Side-chain swaps in a minibinder against a putative pterin-4-alpha-carbinolamine dehydratase

The starting design was an 83-residue minibinder, modelled with its second strand paired to a strand of the target, a putative pterin-4-alpha-carbinolamine dehydratase. All structures and binding effects described here were predicted, not measured.

Target: MTDLSQKHCVPCEGGDPPLTEEEEDGLIKKVNGWFLLRDGEHKIRKVFKLKSFKEAMRLVNSIATIAEKEGHHPDIYIFYNKVQIELFTHAVGGLSENDFIMASKIDLI

Starting binder: VYSFRYFGMNVRVFAESPRFQRLKRALRRAFPDLDDEEFDERFLFVLMMIASGLLDEEQEEYTEEQLARIYREYRKYARRISQ

In silico complex, binder last:
Amino acid sequence: MTDLSQKHCVPCEGGDPPLTEEEEDGLIKKVNGWFLLRDGEHKIRKVFKLKSFKEAMRLVNSIATIAEKEGHHPDIYIFYNKVQIELFTHAVGGLSENDFIMASKIDLI
Amino acid sequence: VYSFRYFGMNVRVFAESPRFQRLKRALRRAFPDLDDEEFDERFLFVLMMIASGLLDEEQEEYTEEQLARIYREYRKYARRISQ
């Protein structure tokens, strides 16, 4: 297992299974400050608190750049200076390695 | 809550947050004749101006010059997206 931030997202095919819980548990250790949520479709979540709304939007724009490059897009929730980010993969109905690749790249912003 | 797509991402803005509500009240005073839909569009555009550094997010009152500027920039934006 190499550094996830060096990897690139690949398209997931419909019908591909999501990661197993063991795989999720392994991958969550490679990202910083993300929470695994399993009370429905599995997802990972992180909350950033910025100094201002302007700074919150700078973060969102940086994420948008990464998401467009990788072809894998998080859900974004904005509470003025707080940004909640959620990642999961619709095509598999849960988590894929792409979600953790994205989380690793977001950690470097 | 305002929901929209932004560079492929699903984005939700929780305007009920206290600091958004303060800004919303200031803009409602500044643009009292807008209906709710027009106001929501103007509010979101003002958030874009703040994000771009064109307006101060701590501002609670607007001069006539600032209101005219907001309107001009909004009109340019609206024309761009309608093609």

Binder residues Asn10, Arg12 and Phe14 formed backbone hydrogen bonds with the target strand at Ile76 and Ile78. The binder's Tyr6, Phe7 and Met9 lay against a target helix, while its Phe20, Leu47 and Ile50 gathered around target Phe53. Each variant introduced swaps into the working design, the best binder up to that point.

1. Leucine was put in place of Val13, a strand residue resting on target Ile78. The swap was predicted to strengthen binding and entered the working design. Leu13 only grazed target Phe53 and Ile78, so the contacts did not readily explain the gain.

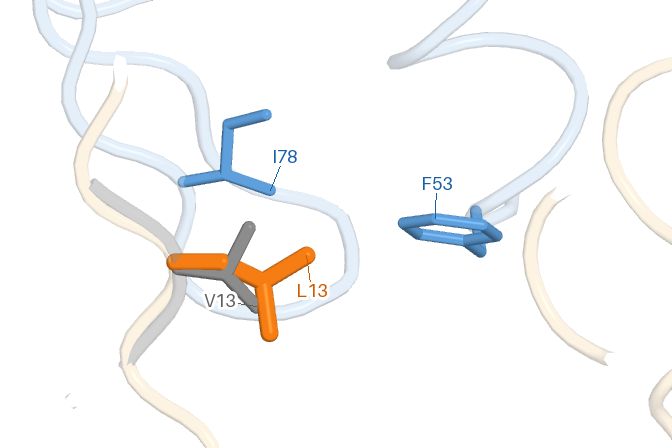
Leucine in place of Val13 near target Phe53 and Ile78, with the old side chain gray, the new one orange and target residues blue. Throughout, dashed lines are the polar contacts of just the one model drawn; only those that persist from model to model count as bonds in the text.

2. This variant had glutamine in place of Phe7, tyrosine in place of Phe14, and leucine in place of both Phe20 and Phe39. On the target, the first had touched Ala64, the second Tyr77 through Phe79, and the third Phe53 and Ile78 through Tyr80; the fourth had no stable partner. The variant came out far behind in the prediction. Gln7 added contacts, but Tyr14 lost target Tyr77, and Leu20 lost target Ile78 and Phe79. Poorer aromatic packing was a plausible cause, though no swap was isolated.

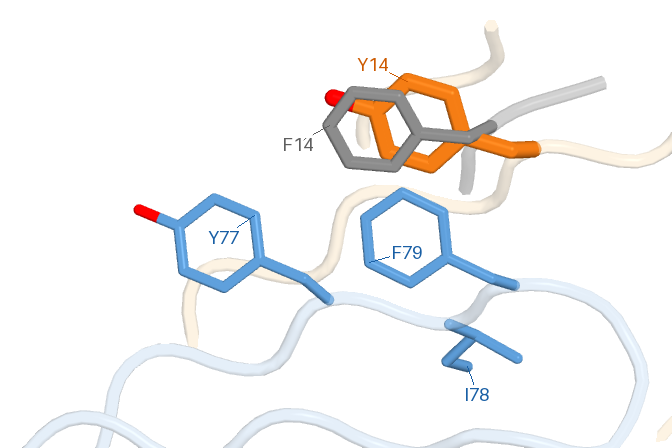
Tyrosine in place of Phe14, with target Tyr77, Ile78 and Phe79.

3. Three of the same interface positions changed, with glycine in place of Phe7, histidine in place of Phe14 and leucine in place of Phe20, alongside arginine in place of noncontacting Ile81. The modelled interaction became much weaker. No reliable pose emerged, perhaps because so much hydrophobic surface was removed at once.

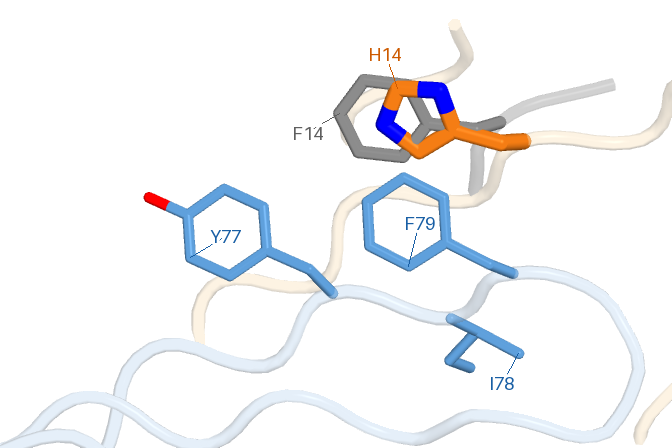
Histidine in place of Phe14, with target Tyr77, Ile78 and Phe79.

4. Proline was tried in place of Arg12, which lay on target Tyr77 and shared backbone hydrogen bonds with target Ile76 and Ile78. The swap was expected to reduce affinity sharply, and the binder could not be placed with confidence. Proline lacks a backbone amide hydrogen and fits poorly within strands, so it probably disrupted the pairing.

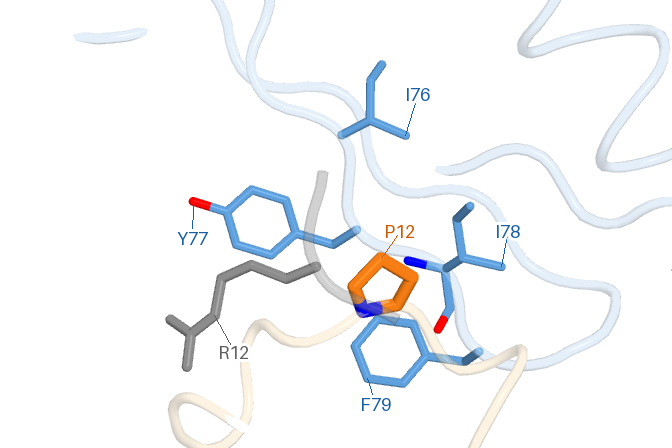
Proline in place of Arg12, overlaid on the earlier pose, with target Ile76 through Phe79.

5. Four strand swaps came together: lysine in place of Tyr6, tyrosine in place of Met9, leucine in place of Val11 and valine in place of Phe14. Tyr6 had touched target Val60 and Asn61, Met9 had nestled among target residues including Ala64, His73 and Ile76, and the others had lined the target strand. Predicted binding weakened greatly. With no trustworthy pose, crowding at positions 9 and 11 could not be distinguished from the loss of rings at 6 and 14.

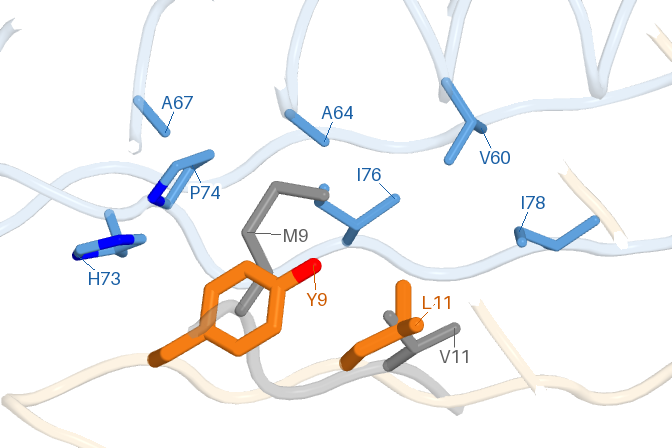
Tyrosine in place of Met9 and leucine in place of Val11, with target residues including Ala64, His73, Ile76 and Ile78.

6. Alanine went in place of Phe20, which reached from the first helix to target Phe53, Ile78, Phe79 and Tyr80. The variant fell far behind in the prediction. Ala20 retained only target Tyr80, and closer packing by binder Leu13 did not compensate. A methyl group apparently could not fill this largely aromatic site.

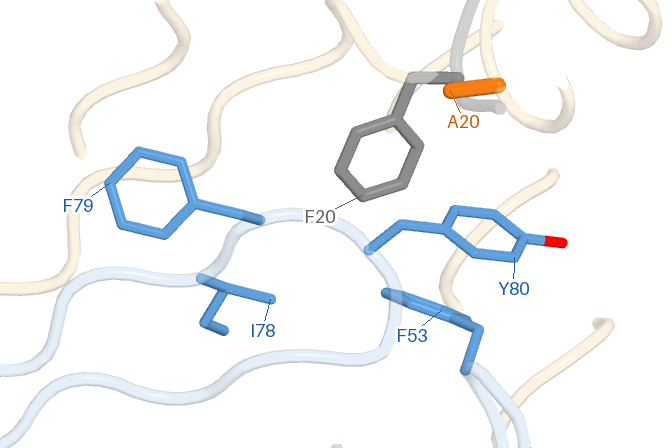
Alanine in place of Phe20, with target Phe53, Ile78, Phe79 and Tyr80.

7. Arginine in place of Phe7, a loop residue on target Ala64, was combined with glutamate in place of Pro18 and valine in place of Met48, both noncontacting helix positions. The modelled interaction grew much weaker. Arg7 nevertheless kept target Ala64, hydrogen-bonded to target Thr65 and formed a salt bridge with target Glu68, while binder Met9 lost target Ala67. These contacts hardly explained the decline; a helix swap may have disturbed the fold.

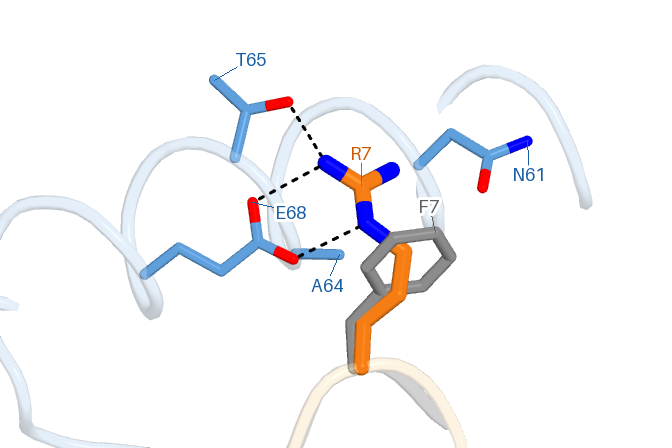
Arginine in place of Phe7, with target Asn61, Ala64, Thr65 and Glu68.

8. This variant carried leucine in place of Phe14, glycine in place of Arg19, methionine in place of Phe20 and asparagine in place of Glu57. Together the old residues had covered target Ser52 through Lys54 and Tyr77 through Tyr80. Expected affinity dropped steeply, and the pose was uncertain. Loss of the rings, or of the hydrogen bonds from Glu57, may have contributed.

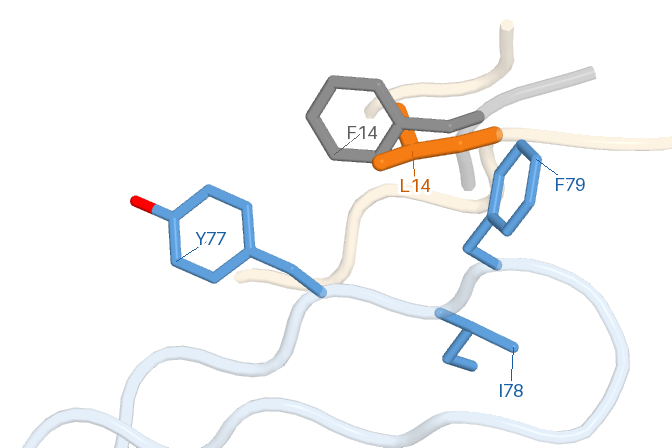
Leucine in place of Phe14, with target Tyr77, Ile78 and Phe79.

9. Arginine in place of Phe7 returned, with proline in place of Arg19, leucine in place of Phe31 and serine in place of Leu54. Phe7 had touched target Ala64 and Arg19 target Tyr80; the other two were noncontacting loop residues. The variant came out ahead in the prediction and became the working design. Arg7 again engaged target Ala64, Thr65 and Glu68, and Pro19 lay against target Tyr80. Arginine plausibly suited that polar patch, but its identical contacts in variant 7 suggested that the accompanying swaps made the difference between the two.

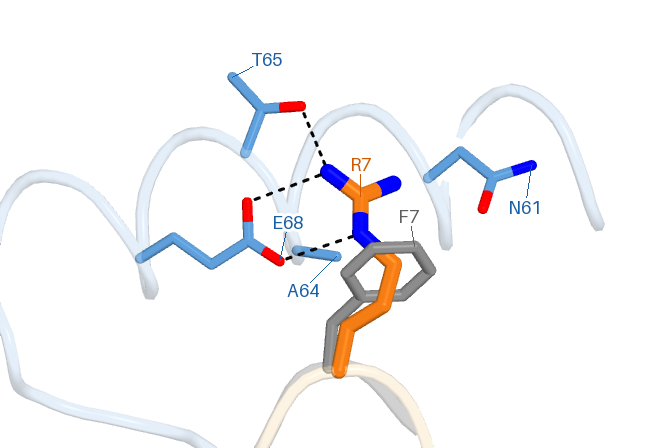
Arginine in place of Phe7, beside target Asn61, Ala64, Thr65 and Glu68.

10. Aspartate was put in place of Glu60, a loop residue without lasting target contact. Predicted binding was essentially unchanged, and the swap was not kept. The shorter side chain preserved the charge and likewise found no partner.

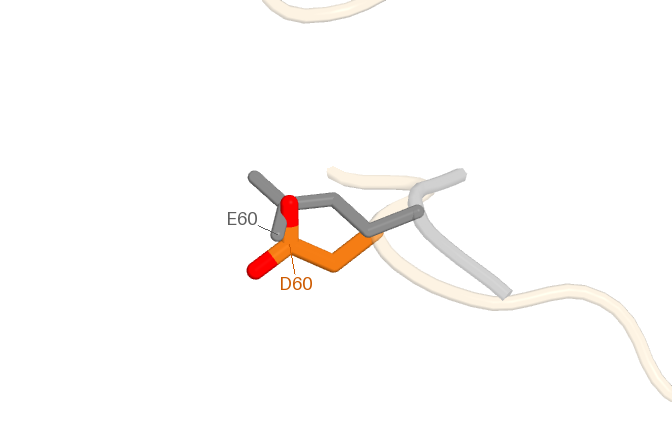
Aspartate in place of Glu60, with no target residue near enough to draw.

11. Glutamine in place of Val1 and proline in place of Gln59 accompanied aspartate in place of Glu60, all at loop positions without stable target contact. The combination was expected to enhance affinity and was carried forward. Pro59 settled against target Phe53 and Tyr80, and Asp60 brushed the latter. Binder Tyr6 and Ile50 gained packing, while binder Glu57 gave up hydrogen bonds to target Phe53 and Tyr80. Proline packs well on aromatic rings and stiffens loops, making it a plausible contributor, although it was not tested alone.

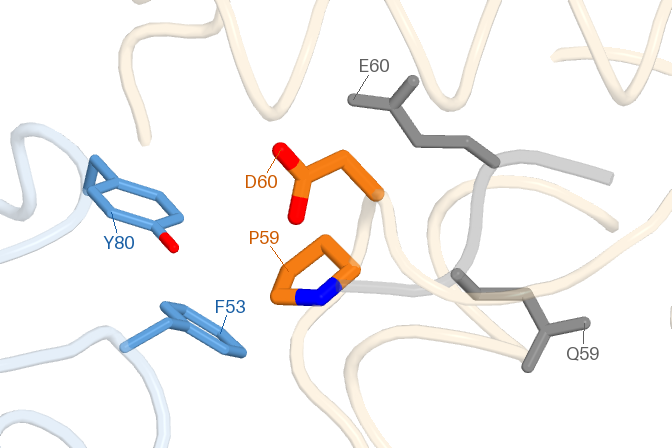
Proline in place of Gln59 and aspartate in place of Glu60, with target Phe53 and Tyr80 and the old binder overlaid on the new pose.

12. Isoleucine went in place of Phe43, a second-helix residue that did not engage the target. The swap was predicted to weaken binding. Ile43 also stayed off the target, and binder Leu13 even gained target Phe53, so the cause may have lain in the binder's internal packing.

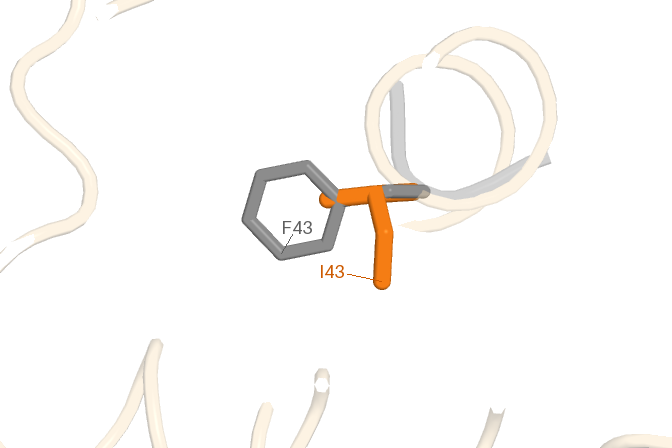
Isoleucine in place of Phe43, with no target residue within drawing range.

13. Glutamate in place of Pro18, a noncontacting first-helix residue, was tested alone. The variant came out about level in the prediction and was not adopted. Glu18 made no lasting contact either, which shifted suspicion for variant 7 toward Val48.

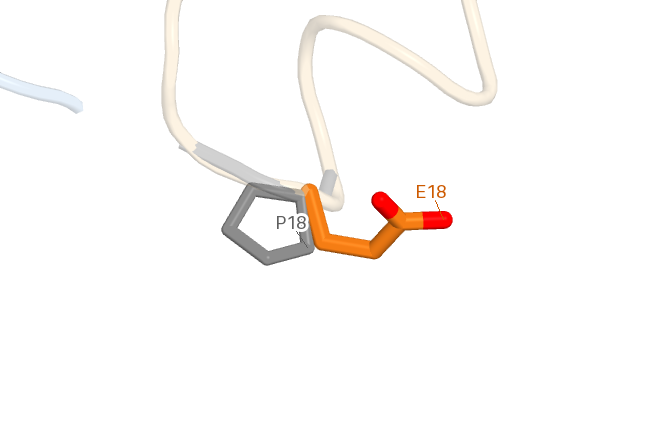
Glutamate in place of Pro18, with no target residue close enough to show.

14. Aspartate was tried in place of Glu64, in the third helix and off the interface. The modelled interaction got weaker. Asp64 did not engage the target, so contacts offered no explanation; aspartate's lower helix propensity was one possibility.

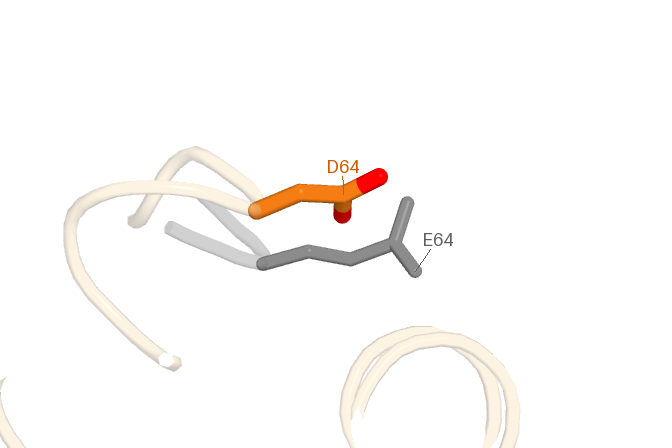
Aspartate in place of Glu64, with no target residue near enough to appear.

15. Leucine in place of Phe20, which now touched target Phe53 and Tyr80, came with valine in place of Met48 and glycine in place of Leu55, both noncontacting. The swaps were expected to reduce affinity greatly. Leu20 kept both partners, but binder Tyr6, Ile50 and Ala51 lost contacts along the target helix. Leu20 and Val48 had each appeared in earlier large declines, and neither could be singled out.

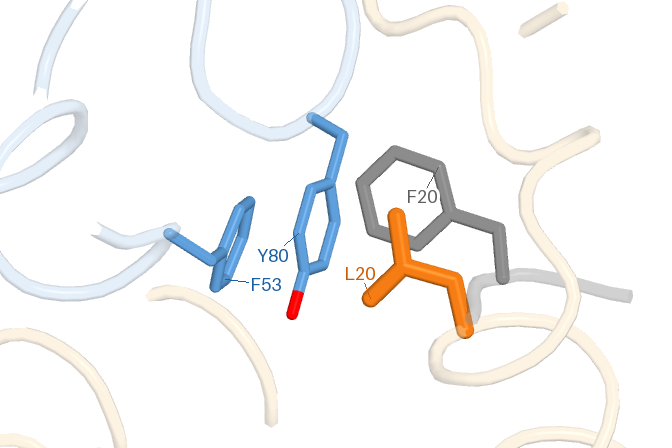
Leucine in place of Phe20, with target Phe53 and Tyr80.

16. This variant had aspartate in place of Tyr6, leucine in place of Arg12 and phenylalanine in place of Ile50. The old side chains had touched, respectively, target Met57, Val60 and Asn61; target Tyr77; and target Phe53 and Lys54. It came out far behind in the prediction. Asp6 lost hold of the target and Phe50 kept only target Phe53, whereas Leu12 preserved both pairing and packing. A short, charged residue probably suited the partly hydrophobic helix face poorly, though its effect was not isolated.

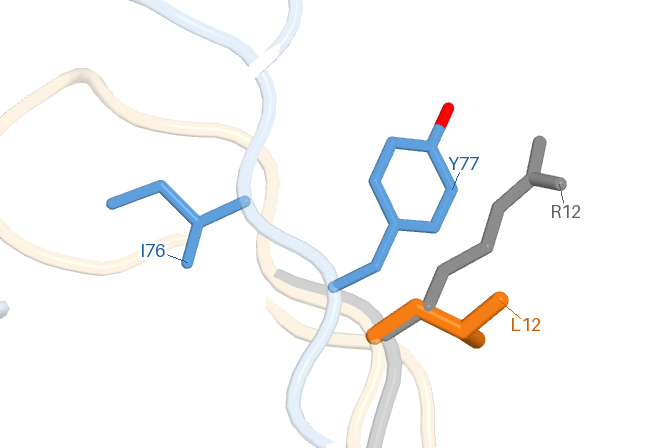
Leucine in place of Arg12, with target Ile76 and Tyr77.

17. Aspartate went in place of Glu57, a loop residue that by now only skimmed target Lys54. Predicted binding stayed about the same, and the working design was retained. Asp57 made the same glancing contact, suggesting that side-chain length mattered little here.

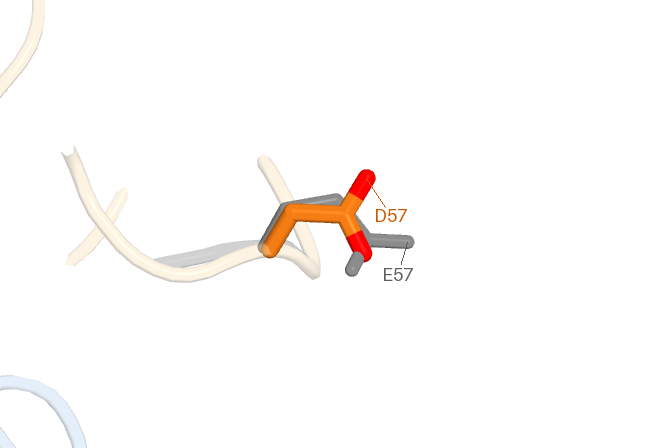
Aspartate in place of Glu57, with no target residue close enough to draw.

18. Alanine in place of Phe14, whose ring lay on target Tyr77 and Phe79, was combined with proline in place of Ser3 and glutamate in place of Phe45, both noncontacting. The modelled interaction became far weaker. Ala14 kept its backbone hydrogen bond and target Phe79 but lost target Tyr77, and binder Tyr6, Leu47 and Ile50 also shed contacts. The missing ring, a proline in the first strand or a new charge in the second helix could each have contributed.

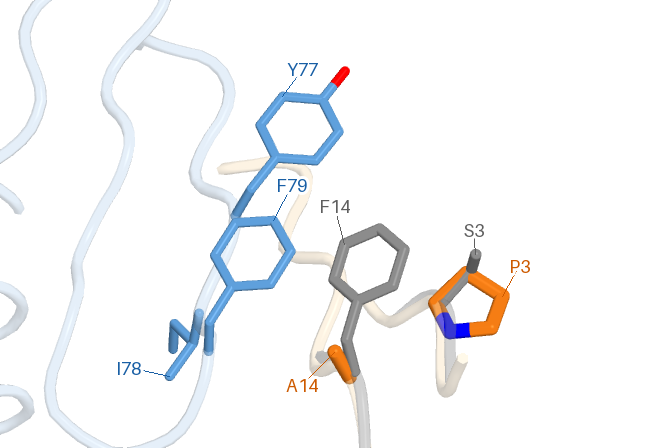
Alanine in place of Phe14 and proline in place of Ser3, with target Tyr77, Ile78 and Phe79.

Variant 11 was the best design overall, far ahead of the start in the prediction and with a confidently modelled interface. It carried Gln1, Arg7, Leu13, Pro19, Leu31, Ser54, Pro59 and Asp60.

Final binder: QYSFRYRGMNVRLFAESPPFQRLKRALRRALPDLDDEEFDERFLFVLMMIASGSLDEEPDEYTEEQLARIYREYRKYARRISQ

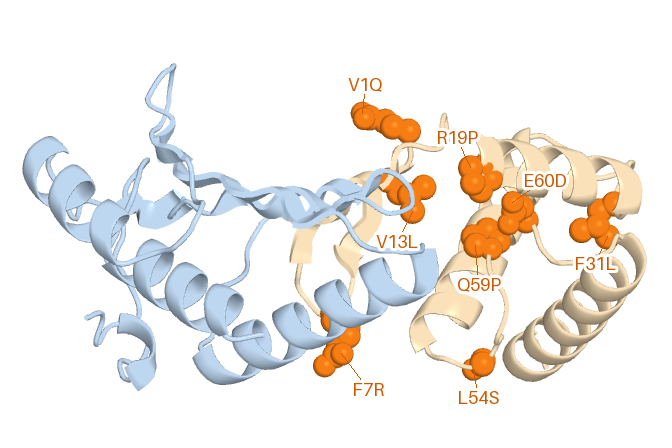
The final complex, with the target pale blue, the binder pale orange and side chains that differ from the start as orange spheres.

The predictions favored a binder whose residues 10 to 14 paired with the target backbone at Ile76 and Ile78, with hydrophobic side chains at binder positions 9, 11 and 13. Along the target helix, they favored binder Tyr6 and accommodated a hydrogen-bonding Arg7. The target's aromatic residues were best covered by nonpolar groups: binder Phe14 on target Tyr77 and Phe79, binder Phe20 and Pro59 on target Phe53 and Tyr80, and binder Leu47 and Ile50 on target Phe53. Binder Glu58 added hydrogen bonds beside that patch.

The clearest things to avoid were proline within the pairing strand and a small residue at position 20. Every variant that replaced Tyr6, Phe14 or Met48 also fell far behind in the prediction, though always with other swaps present. Even away from the interface, the predictions preferred binder Phe43 to isoleucine and Glu64 to aspartate, probably because the supporting helices mattered too.